Scientist: Our nanobody covers a patch of helices and loops on an Acetobacteraceae lysozyme, formed mostly by stretches near the two ends of the chain.

The target sequence is: MDTSHLAFALISHFEGCRLKPYRCPAGRWSIGYGATRLMDGSAVSQTTKPLTQSDADTLLRRNIATLNDQVAALTAGHALQPYQMAALISFSYNVGITGLKTSTLLRRLLMDDLQGAADEFLRWDKMHLADGSVMESPGLLRRREAERSMFLGQNARS

The starting binder is: QVQLVESGGGLVQPGGSLRLSCVDSRSLLVLANMNWYRQAPGKERELVAALSFFGSTNYADSVKGRFTISRDNAKNTVYLQMRDLKPEDTAVYYCNLELVFLEEEDPWGQGTQVTVSS

Computed backbone of the complex, before any changes:
């Protein structure tokens, strides 16, 4: 099972897909599977033309490839399984690569504390709204639980 | 709600072959253990073949050496290749995905009929 297929499946499941521009809860213009930039690098705006489903999928695959390189650089020197990489990519897609880079999750991973790193996913259950407020999100927690289970290679229901 | 769709069933003579397909429209197959079950009239549903997320296979004793489970991730499809079919293989065959990383209902197909008769 390769990293990109796993990451695509996990991200697309939790992000859903909208083919027209929309405002995310944080107030950013988004399209497809939550992308804020198009294939050409331009920012999504109210006037961005709708995507086809194929366009949205291609955009997600490009963003996964970029994150794969970035996560690989941050975890250099650690041999990770494809499902571990996919979990980190899904996490970084949602919280941002800087979020991973500065996280306790990454620090514990780099110290070979894999169980401790896995448990750190669960702490990232807060939604940051456009008005500056922060709230707990059961939906984000479900996503973090799936990412933790994949990182550990464990059945979420056992 | 995403559905699994089985196909490839039919009427075949003893000793014949069929290949069943199960298509997953939501692309969840890569996140699942894949199972084929069958149910003959008046009998309980039984596991026939399984392919785990990590690639291991398991078969009912009655079909070992005759049936092969496989997958094609690019087509979102799981297969059951059935060879040397016998009258006792007559049943409705169902595919099922046992989701591994997601806490959601495991999807089931509607079933496809296999009838082995001379």
């Amino acid at each position: 099972m390769d990293t990109s297929h796993l990451a695509f499946a996990l991200i697309s499941h939790f992000e859903g897909c909208r083919l027209k521009p929309y405002r995310c809860p944080a107030g950013r213009w988004s399209i497809g599977y939550g992308a804020t930039r198009l294939m050409d690098g331009s920012a999504v705006s109210q006037t961005t033309k709708p995507l086809t489903q194929s366009d949205a999928d291609t955009l997600l695959r490009r963003n996964i490839a970029t994150l794969n390189d970035q996560v690989a650089a941050l975890t250099a020197g650690h041999a990770l399984q494809p499902y571990q990489m996919a979990a980190l990519i899904s996490f970084s897609y949602n919280v941002g690569i800087t979020g991973l880079k500065t996280s306790t999750l990454l620090r514990r991973l780099l110290m070979d504390d894999l169980q401790g790193a896995a448990d750190e996913f669960l702490r990232w259950d807060k939604m940051h709204l456009a008005d500056g407020s922060v709230m707990e999100s059961p939906g984000l927690l479900r996503r973090r639980e799936a990412e933790r289970s994949m990182f550990l290679g464990q059945n979420a229901r056992s | 709600q995403v559905q699994l769709v089985e196909s490839g069933g039919g009427l075949v003579q003893p000793g014949g072959s069929l290949r069943l397909s199960c298509v997953d429209s939501r692309s969840l197959l890569v996140l699942a253990n894949m199972n084929w079950y069958r149910q003959a009239p008046g009998k309980e549903r039984e596991l026939v073949a399984a392919l785990s997320f990590f690639g291991s296979t398991n078969y009912a004793d009655s079909v070992k050496g005759r049936f092969t489970i496989s997958r094609d991730n690019a087509k979102n499809t799981v297969y059951l290749q059935m060879r040397d079919l016998k009258p006792e293989d007559t049943a409705v065959y169902y595919c099922n995905l046992e989701l591994v990383f997601l806490e959601e209902e495991d999807p089931w197909g509607q079933g496809t009929q296999v009838t082995v008769s001379s």

Colleague: Numbering runs sequentially along each chain, with no antibody scheme. All the structures and binding effects we discuss are computed, not measured.

Scientist: Does R26W+L31A make the binder stick better?

Colleague: No, predicted binding is far worse, so the starting design remains the running best. In CDR1, R26 only grazes target H13, while L31 rests on target A9. The variant has no reliable placement. Shortening the leucine may remove useful hydrophobic packing, but the two effects cannot be separated.

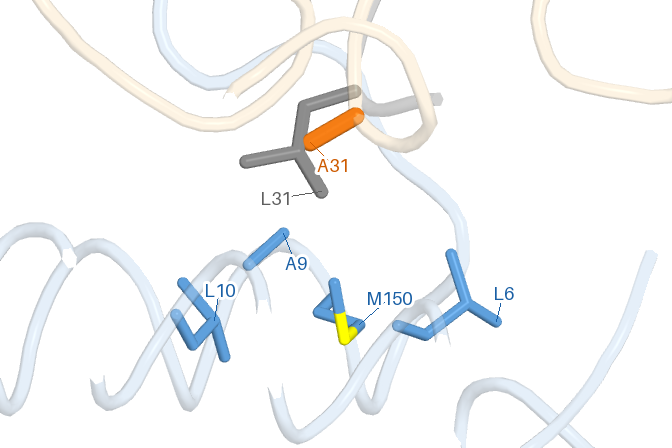
L31A is shown with the old side chain gray, the new one orange, and target L6, A9, L10 and M150 blue. Dashes in these pictures mark polar contacts in a single prediction; only those that persist from model to model count as bonds in the text.

Scientist: Is the effect of E98R+F101K+D106P on affinity positive, negative or null?

Colleague: Strongly negative in the prediction. In CDR3, E98 has no steady contact, but F101 lies against target S149, M150 and G153, and D106 forms a salt bridge with target R157. No convincing complex emerges afterward, plausibly because lysine brings charge to a largely nonpolar spot and proline cannot keep the bridge.

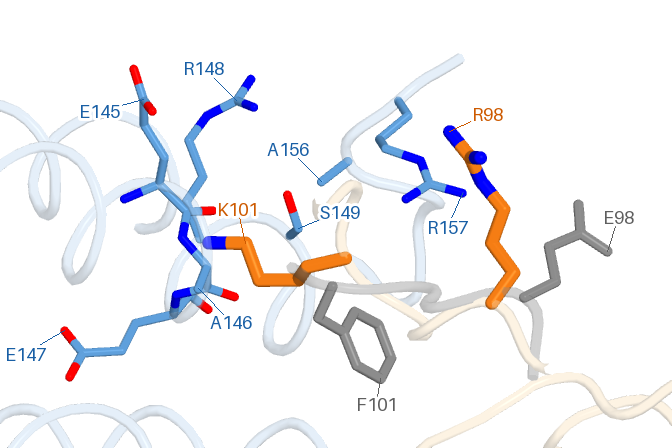
F101K and E98R are overlaid on the earlier pose, with target E145, S149 and R157.

Scientist: After S27G+E103R, does binding go down?

Colleague: No, it is predicted to rise, and this becomes the running best. CDR1 position 27 brushes target A9 either way. In CDR3, E103 sits near the like charge of target E145, whereas arginine lies against target A156 and hydrogen-bonds to its backbone. Trading repulsion for a bond is the likely gain, though neither mutation is isolated.

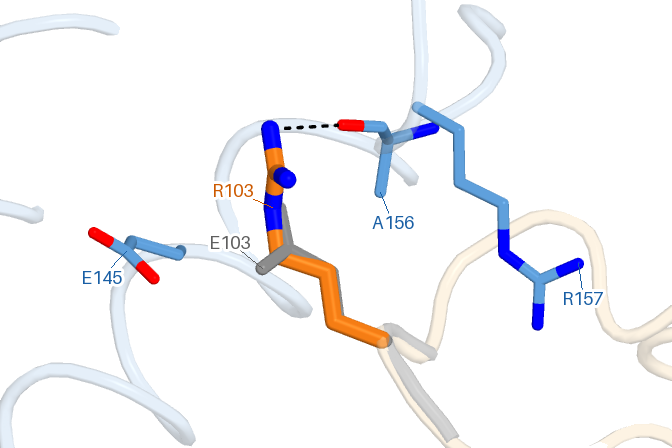
E103R is shown with target E145, A156 and R157.

Scientist: What would you anticipate from V100R+L102I+R103E?

Colleague: A large decline in modelled binding. Binder R100 keeps valine's contacts with target N155 and A156 and adds a hydrogen bond to the target's G153 backbone. However, binder L102 touches target H13 and F14 and makes a backbone hydrogen bond to R157, while isoleucine keeps only H13. Binder E103 again approaches target E145, and binder F101 loses target G153. These costs apparently outweigh the added bond.

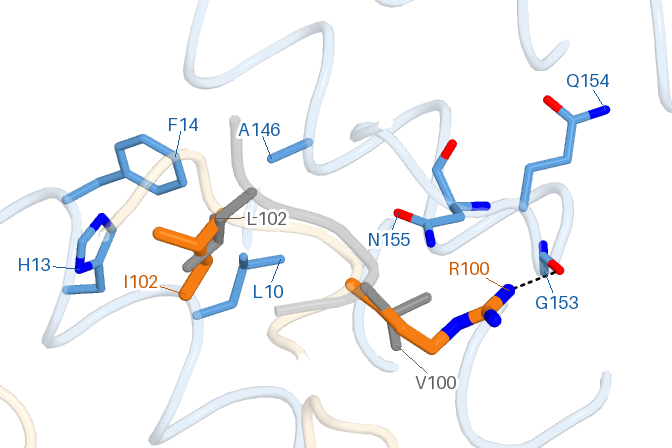
L102I and V100R are shown with target H13, F14, G153 and N155.

Scientist: Does L28F+L102F+E104Q give a tighter hold?

Colleague: No, the computed hold is much weaker, with no trustworthy arrangement. In the running best, L28 of CDR1 and L102 both press against target H13, and binder E104 hydrogen-bonds to it. Two bulkier rings and a lost charge may disturb that cluster.

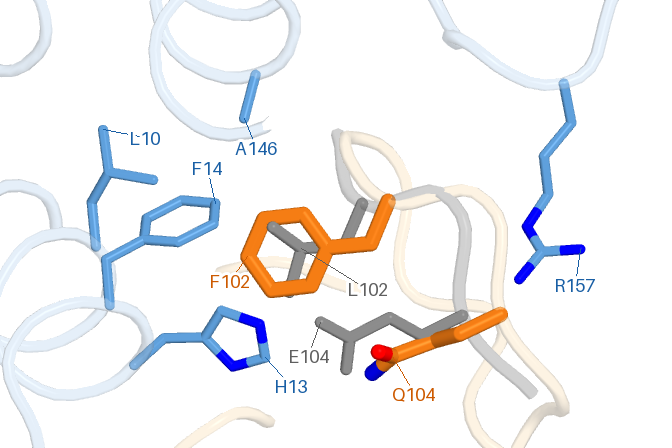
L102F and E104Q are shown with target H13, F14 and R157.

Scientist: Is R103H positive, negative or null for affinity?

Colleague: Negative, by prediction. Histidine keeps arginine's packing and hydrogen bond at target A156, so the local contacts do not explain the drop. Elsewhere, binder F101 loses touch with target G153.

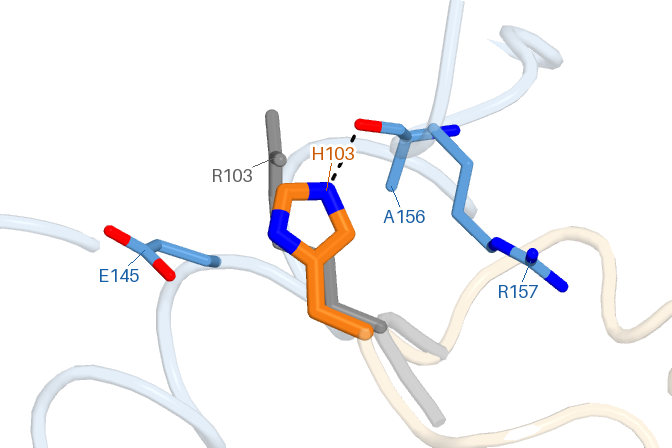
R103H is shown with target E145, A156 and R157.

Scientist: Does binding fall with V30T?

Colleague: Yes, it is predicted to fall. V30 in CDR1 nestles against target M1, H5 and L6, but threonine retains only M1, and F54 in CDR2 loses target G153. The side chains are similar in size, so the likely problem is a hydroxyl replacing a methyl against a mostly greasy surface.

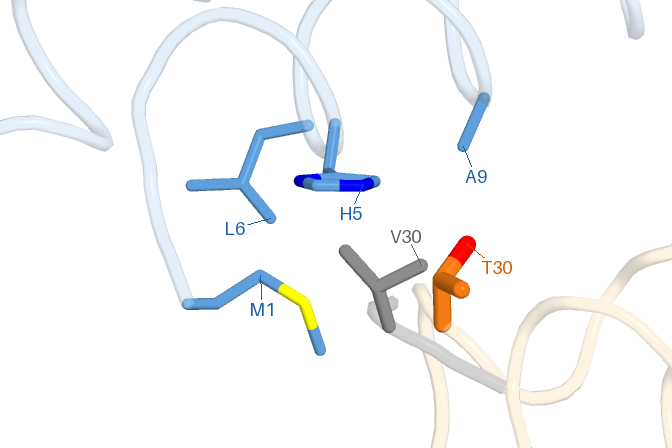
V30T is shown with target M1, H5, L6 and A9.

Scientist: What do you expect from L28F+F54M+F101W?

Colleague: A steep predicted decline. Beforehand, binder L28 meets target H13, binder F54 meets target Y83 and G153, and binder F101 covers the area around target M150. The variant finds no dependable position. Crowding by larger rings or loss of the ring at 54 could be responsible.

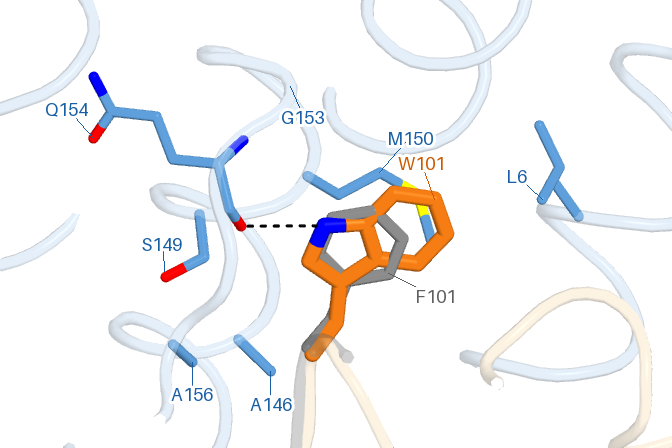
F101W is shown with target S149, M150 and G153.

Scientist: Does V100F help the binder stick?

Colleague: No, predicted binding stays roughly where it was, and the mutation is not kept. Phenylalanine preserves the packing on target N155 and the backbone-to-backbone hydrogen bond with A156, and also reaches Q154. Binder F54 gains target M1. Extra contact does not automatically bring a benefit.

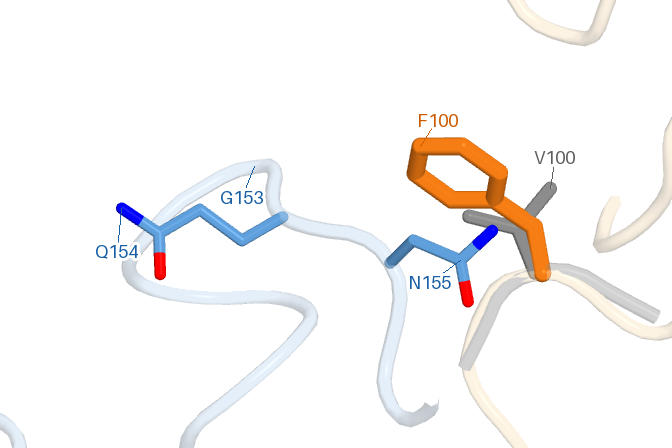
V100F is shown with target G153, Q154 and N155.

Scientist: Is the effect of F101V positive, negative or null?

Colleague: Sharply negative in the model. Valine still meets target S149 and M150 and adds A146, but no longer reaches G153. F53 in CDR2 also loses target M1. In this design, the smaller side chain may leave the target loop around G153 too thinly covered.

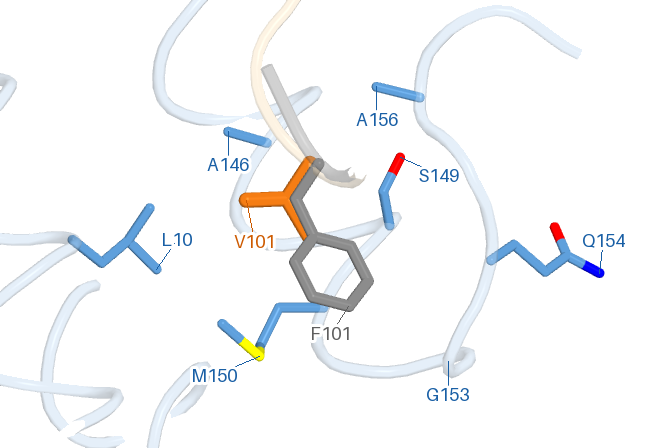
F101V is shown with target A146, S149, M150 and G153.

Scientist: After L99W, does binding drop?

Colleague: No, computed binding goes up, and L99W joins S27G+E103R in the running best. This CDR3 leucine only skims target R157, and tryptophan skims both N155 and R157. Binder L28 gains packing on target A9, so the benefit may be indirect, as such light local contacts explain little.

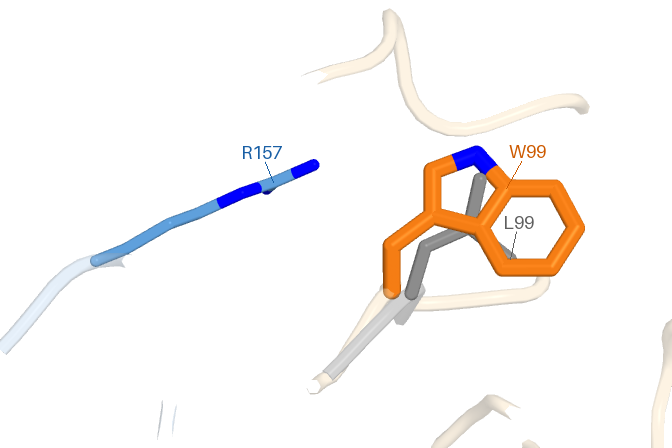
L99W is shown with target R157.

Scientist: What outcome would you anticipate for N33D?

Colleague: Essentially no predicted change, so the running best stands. Neither asparagine nor aspartate at this CDR1 position makes lasting contact with the target, which probably explains why the added charge matters little.

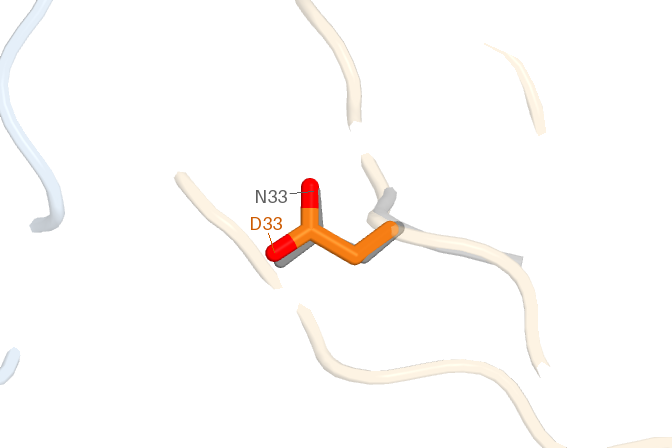
N33D is shown with no target residue close enough to draw.

Scientist: Does F54Y+L102E improve binding?

Colleague: No, modelled binding is far worse, with no credible bound arrangement. Glutamate would put a charge where binder L102 lies against target H13 and F14, probably a costly exchange. Tyrosine adds a hydroxyl where binder F54 meets target Y83 and G153, and its share is unknown.

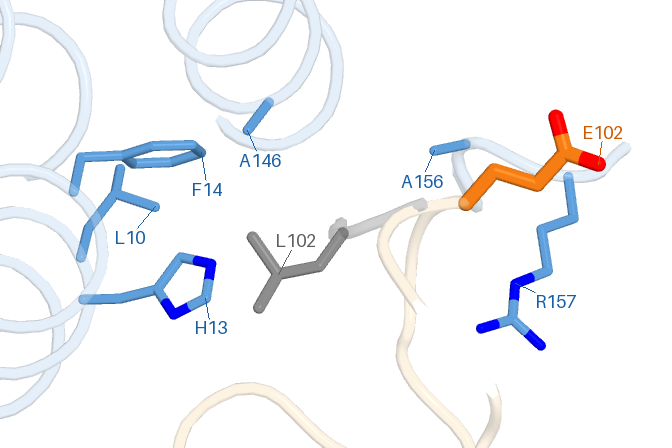
L102E is overlaid on the earlier pose, with target L10, H13 and F14.

Scientist: Is F101Q+R103F positive, negative or null?

Colleague: Heavily negative in the prediction, and the binder's placement becomes uncertain. Polar glutamine replaces the ring lying on target S149, M150 and G153. Phenylalanine's side chain cannot supply arginine's hydrogen bond to the target's A156 backbone. Either loss could contribute.

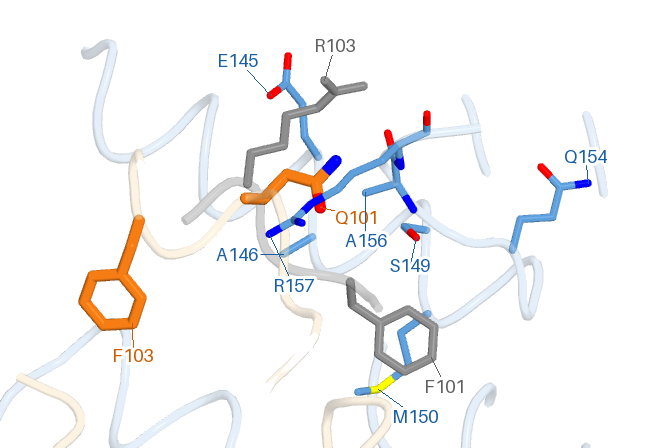
F101Q and R103F are overlaid on the earlier pose, with target E145, S149, M150 and A156.

Scientist: With N33D+V100F+F101V, does binding go down?

Colleague: No, it is predicted to go up, making this the running best. Binder D33 still has no steady contact. Binder V100 offers only its backbone bond to target A156 at this stage, while F100 keeps that bond and spreads over target G153, Q154 and N155. Binder V101 holds target S149 and M150 but gives up G153. Elsewhere, binder F53 gains target M150, and binder E104 loses its packing on target H13 and its backbone bond to R157.

Singly, two of these mutations look neutral and F101V very harmful. Perhaps the ring at 100 takes over the coverage of target G153, making valine acceptable next door. That is an inference, since D33 and W99 are also present, unlike in the lone F101V variant.

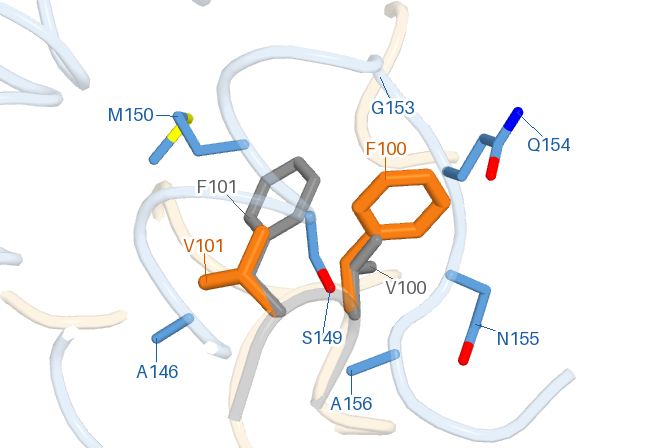
F101V and V100F are shown with target S149, M150, G153, Q154 and N155.

Scientist: Which design is best overall?

Colleague: That one, carrying S27G+N33D+L99W+V100F+F101V+E103R. It is predicted to bind far better than the start, with a confidently modelled interface.

Its sequence is: QVQLVESGGGLVQPGGSLRLSCVDSRGLLVLADMNWYRQAPGKERELVAALSFFGSTNYADSVKGRFTISRDNAKNTVYLQMRDLKPEDTAVYYCNLEWFVLREEDPWGQGTQVTVSS

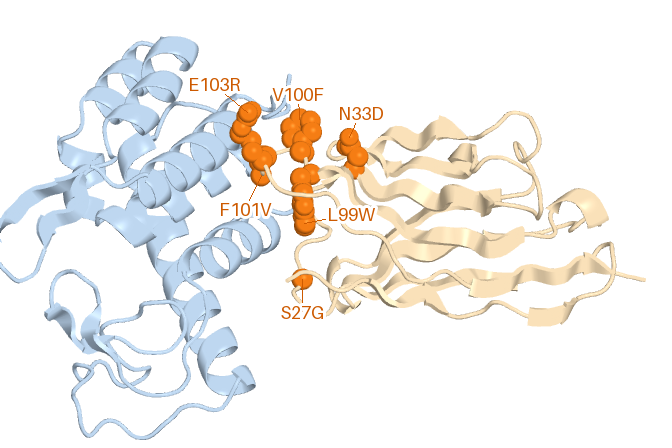
The whole final complex shows the target pale blue, the binder pale orange, and side chains that differ from the start as orange spheres.

Scientist: What does this target want from a binder?

Colleague: The predictions favor nonpolar side chains over its helices. Binder L28, V30 and L31 cover target L6, A9, L10 and H13, and binder L102 fits against target H13 and F14. The binder's aromatic F53 and F54 together cover target M1, L6, Y83, M150 and G153. In CDR3, tryptophan is favored at 99, and phenylalanine at 100 paired with valine at 101.

They also favor polar anchors. Binder R103 and the backbone at 100 bond to the target's A156 backbone, binder D106 and the backbone at 99 engage target R157, and binder E104 hydrogen-bonds to target H13.

They argue against threonine at binder position 30, histidine at 103, and shrinking 101 without a ring beside it. Less certainly, because the evidence comes from combined mutations, they disfavor an acid at 103 near target E145, and charged, polar or oversized replacements at binder positions 101 and 102.